Side-chain swaps in a minibinder against a DsbD N-terminal domain protein

The target was a thiol:disulfide interchange protein DsbD N-terminal domain-containing protein from Muribaculaceae.

Target sequence: MIMRKYLYALVMCVCGILPCLGQDDAPIRWQVSVKMTSATQGVAVFKARIAPGWHLYGFNLPAGGPKSTEIDMSQSIGIRFTATLKPDRTPVKVHDSMFDLDLSWWDSDIAFRRPFVVTDAAKAVLKGKISYMGCNDETCSPPKTQSFDKKIGK

Starting minibinder: NEDEFIKYLLKEGFKKLKDPDQSNEIQLDAMEKLIEYFGGKPLKRGKHYLSYEFKDEKNKKKYKEARKRFNRIFMRGLQELYELKQKLQ

This is the structural model for those sequences.
Amino acid sequence: MIMRKYLYALVMCVCGILPCLGQDDAPIRWQVSVKMTSATQGVAVFKARIAPGWHLYGFNLPAGGPKSTEIDMSQSIGIRFTATLKPDRTPVKVHDSMFDLDLSWWDSDIAFRRPFVVTDAAKAVLKGKISYMGCNDETCSPPKTQSFDKKIGK
Amino acid sequence: NEDEFIKYLLKEGFKKLKDPDQSNEIQLDAMEKLIEYFGGKPLKRGKHYLSYEFKDEKNKKKYKEARKRFNRIFMRGLQELYELKQKLQ
Repeated sequence: MIMRKYLYALVMCVCGILPCLGQDDAPIRWQVSVKMTSATQGVAVFKARIAPGWHLYGFNLPAGGPKSTEIDMSQSIGIRFTATLKPDRTPVKVHDSMFDLDLSWWDSDIAFRRPFVVTDAAKAVLKGKISYMGCNDETCSPPKTQSFDKKIGK
Repeated sequence: NEDEFIKYLLKEGFKKLKDPDQSNEIQLDAMEKLIEYFGGKPLKRGKHYLSYEFKDEKNKKKYKEARKRFNRIFMRGLQELYELKQKLQ
């Protein structure tokens, strides 16, 4: 009975029907999307999921501190941004004991939005990199960079 | 004493720190040892979290202060490693 249970688990992994449990419980996770509001106007949306007890560091933090969030959209083509990137919520200002600095962060899920117009529908792509860092009370994730490449339209 | 133990943990942590991606493991290893040093009990650990318990609130506070002392120094070194890796790329 026990041997049969292990055999089933092995067969399922080999067949590739059931995902072998790649449990990535990364404390900060990004979802990048585009929301069209008309035929030629849209909004780039960057959502960060922040695990309980964790925080995502804010923009433009002092030198010597953690990696600031940077959402670099400069590789985008076929669109023109019509305003600056804005978070849905102002980050909390705090004295961070981890770095012994006055910093800012978000400690629950947050979205960032940037409106744009399509200038070349055949080429329109939202493309770039998100650089970021997060911590909890015990540990920090190292600084990370995540690329995004989202075709616009259709 | 606790100062010497914190220095020991920092020395061991910096010996292991070859790449910024190792920081979570090194920090959680050190935190487990600090918890035990102050009489607490580590419970569950994942790649990015550590749960624990203390029977004595005074010892829990001592752990939290030692955690701050360790992390302020360790995070300074992590930032230096990250910046060095950026320059070499």

All structures and effects described here came from computational prediction, and none was confirmed by experiment.

Round 1 made the swap N24I in the binder's second helix, and predicted affinity increased. Asn24 had formed hydrogen bonds with the target's Thr139 and the backbone of Cys140, whereas Ile24 rested against Ser141 in the same loop. Nearby, the binder's Ser23 and Gln27 also gave up hydrogen bonds. Nonpolar contact may have been worth more here than polar bonds that compete with water. This design became the parent, the basis for further swaps and comparisons.

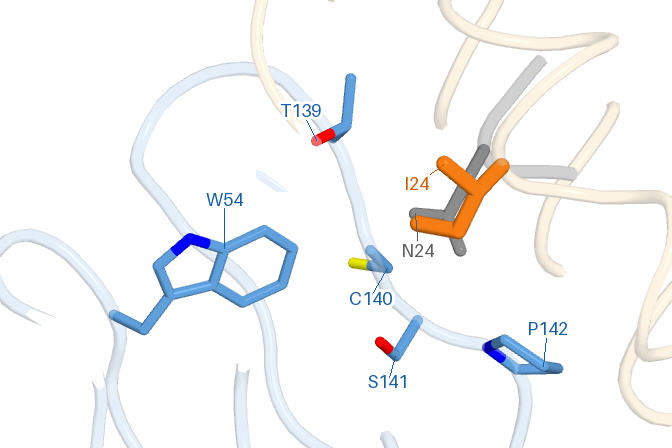
N24I, with the old side chain in gray, the new one in orange, and target residues including Thr139, Cys140 and Ser141 in blue. Each close-up shows one of several predicted models, with close polar atoms joined by dashes; the text counts only contacts that most of the models share.

Round 2 tried I24Y, which left predicted affinity about the same. Tyr24 kept the contact with the target's Ser141 and also reached Pro27, Trp54 and Pro142, but the binder's Met31 and Tyr52 lost touch with the target's Glu138. The gains and losses may have cancelled out, and the parent kept Ile24.

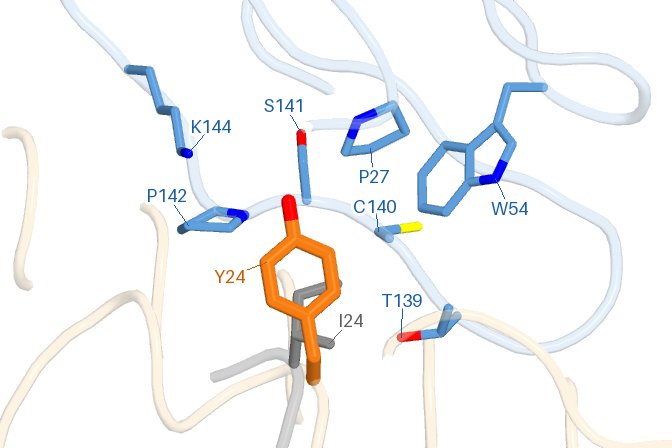
I24Y beside the target's Pro27, Trp54, Ser141 and Pro142.

In round 3, Y82L in the binder's third helix weakened the modelled interaction. Tyr82 had lain against the target's Lys67, Pro143 and Lys144 and hydrogen-bonded to Thr145. Leucine, which is shorter and has no hydroxyl, retained only Pro143. Hydrophobic character alone was apparently not enough, and the swap was dropped.

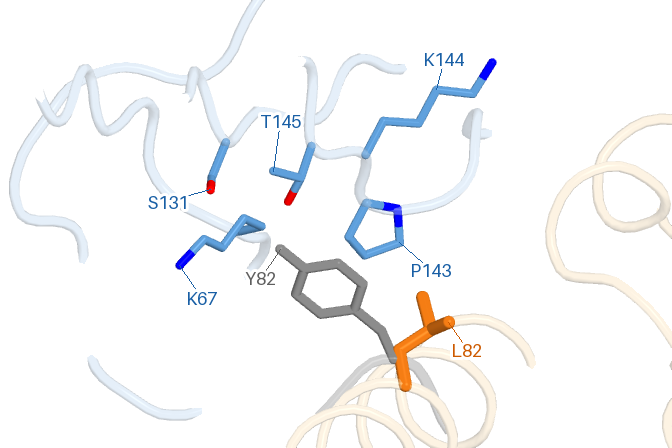
Y82L with the target's Lys67, Pro143, Lys144 and Thr145.

Round 4 put Y82S at the same position, and the predicted effect was negative. Ser82 only grazed the target's Pro142 and Pro143 and made no bond to Thr145. Serine offers a hydroxyl without a ring, so the result suggested that tyrosine's reach and broad surface mattered. Tyr82 stayed.

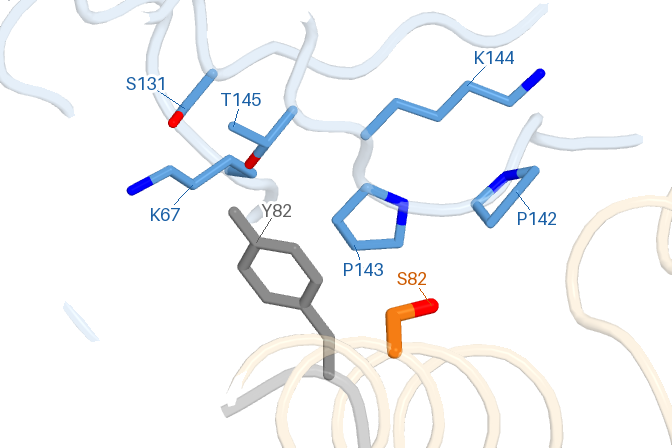
Y82S with the target's Pro142, Pro143 and Thr145.

With M31K in round 5, predicted affinity fell. Met31, on the binder's second helix, had leaned against the target's Glu138. Lysine might seem a natural partner for glutamate, but it hydrogen-bonded to that residue's backbone and formed no salt bridge, while the binder's Asn71 lost its own bond to the same backbone. The swap probably sacrificed nonpolar contact for little polar gain, and it was set aside.

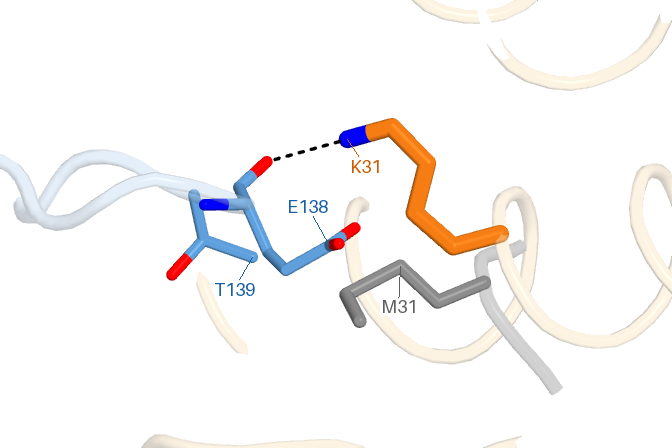
M31K next to the target's Glu138 and Thr139.

Round 6 introduced R72Y on the binder's third helix, a swap predicted to be tolerated. Arg72 had made a salt bridge with the target's Asp100 and a hydrogen bond to the backbone of Ser97. Tyrosine exchanged these for contact with Phe99 in the same target loop, seemingly an even trade. The parent was unchanged.

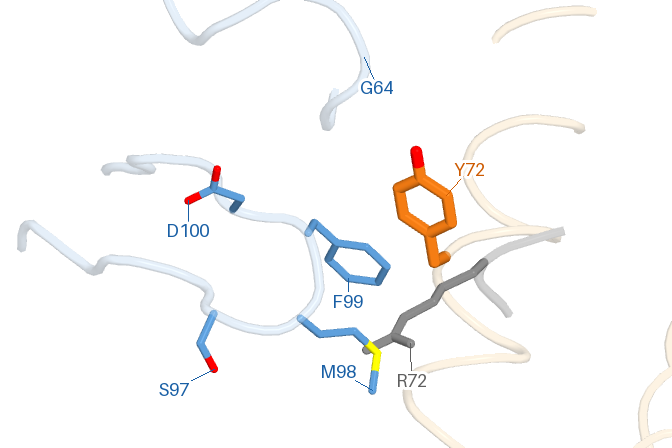
R72Y near the target's Ser97, Phe99 and Asp100.

Round 7 tested M31D, and predicted affinity decreased sharply. In place of methionine's neutral contact, Asp31 brought a negative charge close to the target's Glu138. Elsewhere, the binder's Arg72 lost its salt bridge. Both charged replacements had fared worse than methionine, and repulsion between like charges plausibly explained aspartate's larger penalty. Met31 was retained.

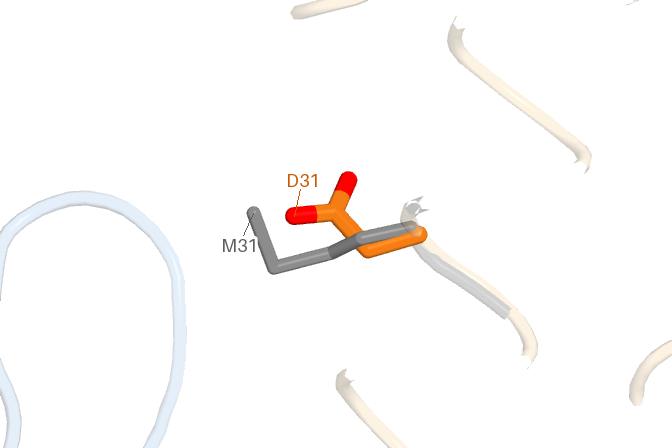
M31D, with the old binder laid onto the new pose.

R72F, in round 8, made little difference to the modelled interaction. Phe72 touched the target's Phe99 and Leu101 instead of bonding to Ser97 and Asp100. As with tyrosine, an aromatic contact seemed able to stand in for arginine's polar ones without bettering them, and the parent kept Arg72.

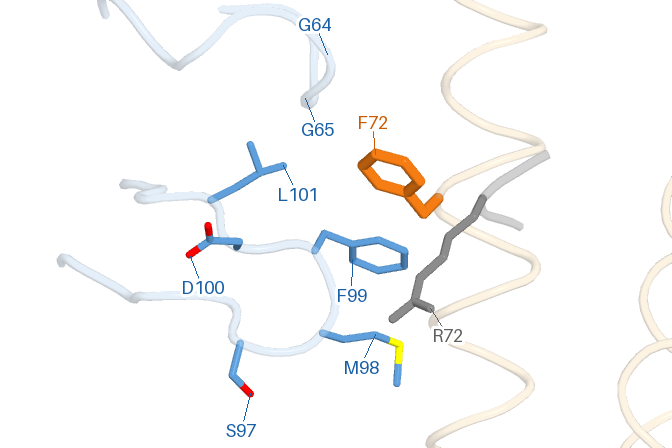
R72F near the target's Phe99, Asp100 and Leu101.

In round 9, Q27Y on the binder's second helix was predicted to be severely damaging. Gln27 had fitted against the target's Thr139 and Cys140, with a hydrogen bond to the Cys140 backbone. Tyr27 touched Cys140 and Pro142 but lacked that bond. The whole binder shifted, and its Ile24, Met31 and Asn71 all lost contacts. The ring was probably too bulky for the space glutamine had filled, and the swap went no further.

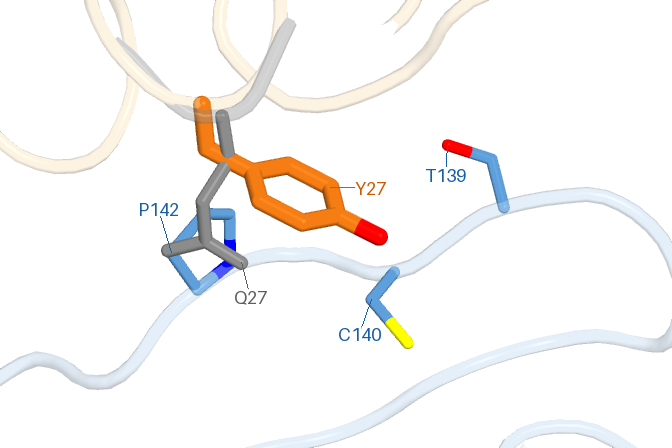
Q27Y with the target's Thr139, Cys140 and Pro142, with the old binder laid onto the new pose.

Round 10 made Y82K, and the predicted effect was strongly negative. The binder could not be placed reliably on the target, so there were no trustworthy new contacts to explain the result. A positive charge near the target's Lys67 and Lys144 might have compounded the loss of the ring, but that remained a guess. The parent kept its tyrosine.

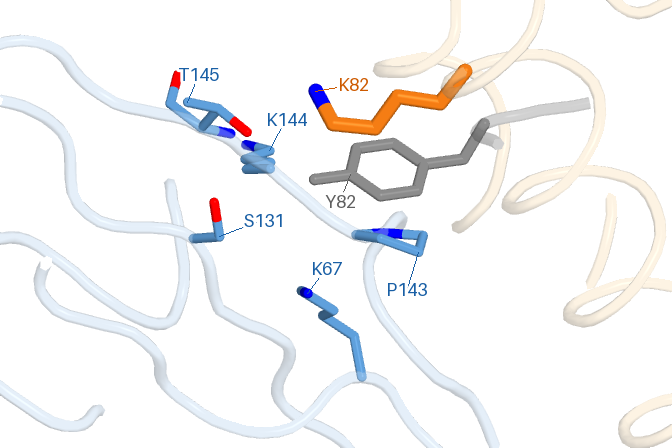
Y82K with the target's Lys67, Pro143 and Lys144.

Round 11 placed H48Y in a binder loop, and predicted affinity rose. His48 had touched the target's Asp25 and Pro27 and hydrogen-bonded to the Asp25 backbone. Tyr48 gave up that bond but spread across the target's Asp25, Ala26, Pro27 and Trp54. Proline and tryptophan make good partners for an aromatic ring, and the larger ring likely covered this patch better. The design with Ile24 and Tyr48 became the parent.

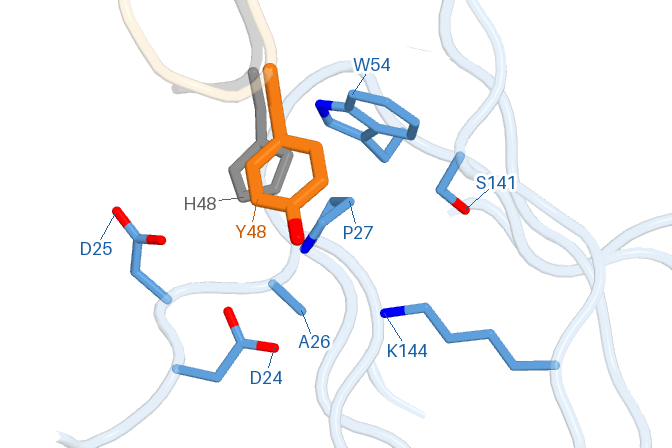
H48Y alongside the target's Asp25, Ala26, Pro27 and Trp54.

In round 12, R67L on the binder's third helix made the modelled interaction stronger. Arg67 had formed a salt bridge with the target's Glu138, and leucine stayed against that residue without the charge pairing. Meanwhile, the binder's Tyr63 gained a hydrogen bond to Glu138. One reading was that a compact nonpolar side chain suited the glutamate's carbon stem while leaving room for other polar partners. Leu67 was carried forward.

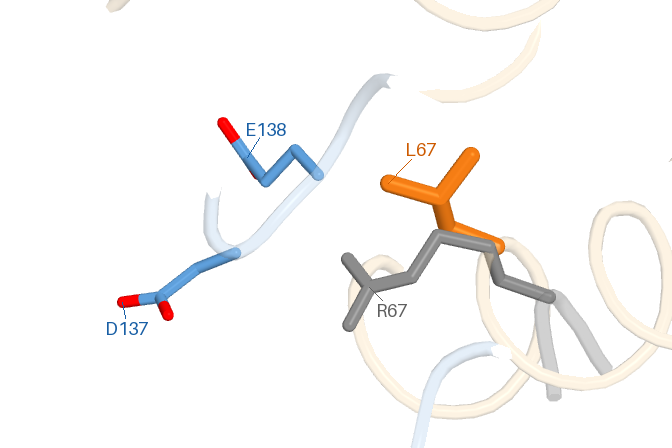
R67L beside the target's Asp137 and Glu138.

Round 13 brought Q79V, farther along the same helix, which was predicted to be advantageous. Gln79 had touched the target's Lys67, while Val79 nestled against Pro66, Phe99 and Met133. That hydrophobic cluster presumably suited valine better than a polar amide. The neighbours may have helped too, as the binder's Tyr82 gained a hydrogen bond to the target's Ser131, and the binder's Gln86 bonded to the target's Thr145. Val79 joined the parent.

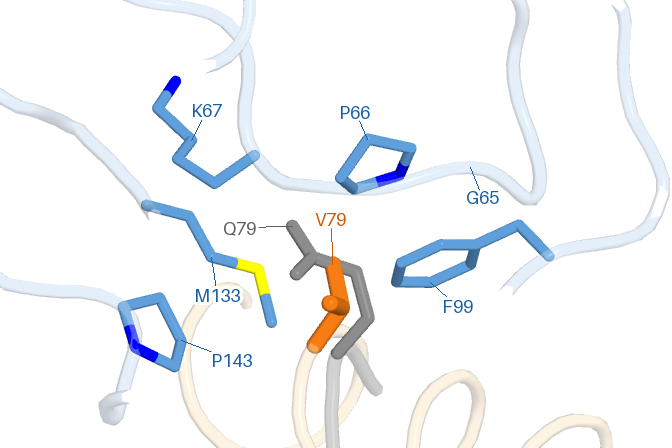
Q79V among the target's Pro66, Lys67, Phe99 and Met133.

With R72Q in round 14, predicted affinity held roughly steady. Glutamine preserved the hydrogen bond to the target's Ser97 backbone and the contact with Asp100, but not the salt bridge. That charge pair again looked dispensable, although a new bond from the binder's Arg76 to the target's Phe99 backbone may have compensated. The swap was not kept.

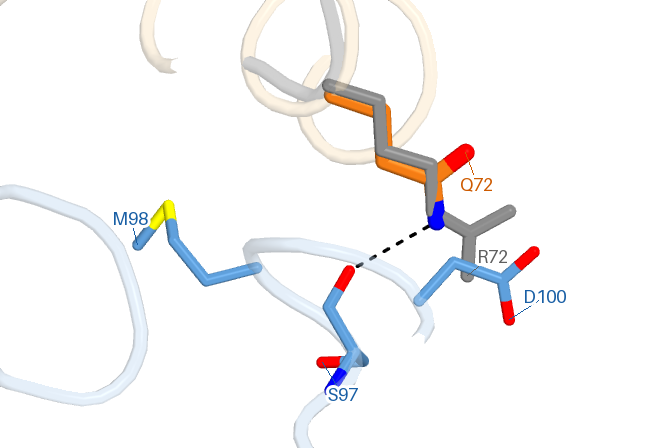
R72Q near the target's Ser97, Met98 and Asp100.

Round 15 made Q86E near the end of the binder's third helix, and the predicted effect was neutral. Glutamate hydrogen-bonded to the target's Thr145, as glutamine had. The two are similar in shape and both can accept a hydrogen bond, which may be why the charge mattered little. Gln86 remained.

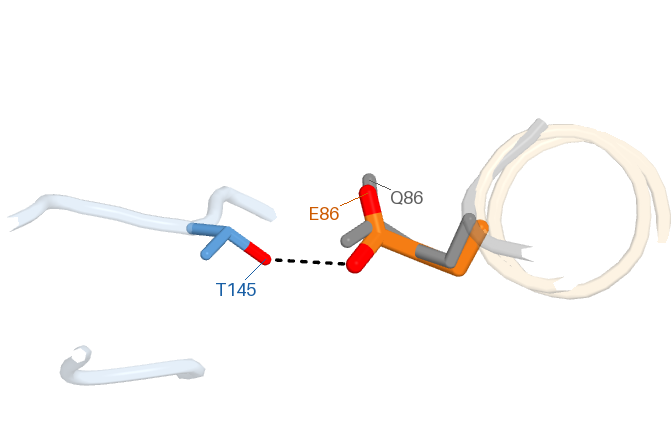
Q86E next to the target's Thr145.

The best design in the series combined N24I, H48Y, R67L and Q79V. Its predicted affinity was far higher than that of the start, and its interface was modelled with confidence.

Final minibinder: NEDEFIKYLLKEGFKKLKDPDQSIEIQLDAMEKLIEYFGGKPLKRGKYYLSYEFKDEKNKKKYKEALKRFNRIFMRGLVELYELKQKLQ

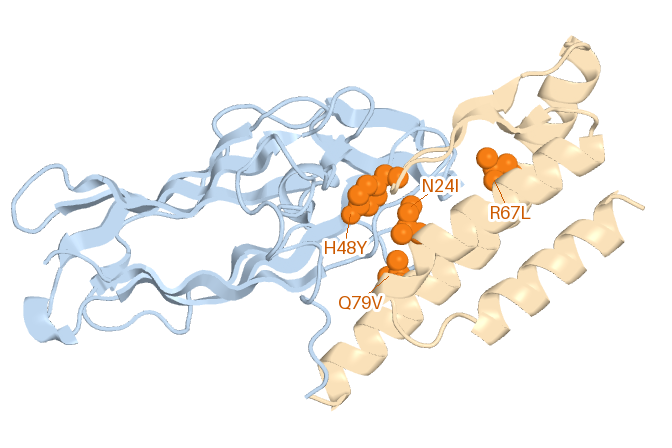
The final complex, with the target in pale blue, the binder in pale orange and the side chains that differ from the start as orange spheres.

For this target, the predictions favored a binder that held the loop from Glu138 to Cys140 with uncharged side chains. On the binder, Gln27 and Asn71 bonded to that loop's backbone, Tyr52 and Tyr63 bonded to its glutamate, and Met31 and Leu67 supplied nonpolar contact. Isoleucine or tyrosine was preferred to asparagine at binder position 24, though the reason stayed uncertain because Ile24 showed no clear contact in the final model.

Around that loop, the predictions favored tyrosine at binder position 48 for the target's Pro27 and Trp54, and valine at 79, beside the binder's Met75, for the hydrophobic surface around the target's Phe99. Binder position 82 did best with tyrosine, which could both cover the target's Pro143 and bond to Ser131 and Thr145. Positions 72 and 86 accepted every replacement tried. The changes to avoid, as modelled, were a bulky ring at 27, a charge at 31 (especially a negative one) and the loss of tyrosine at 82, above all to lysine.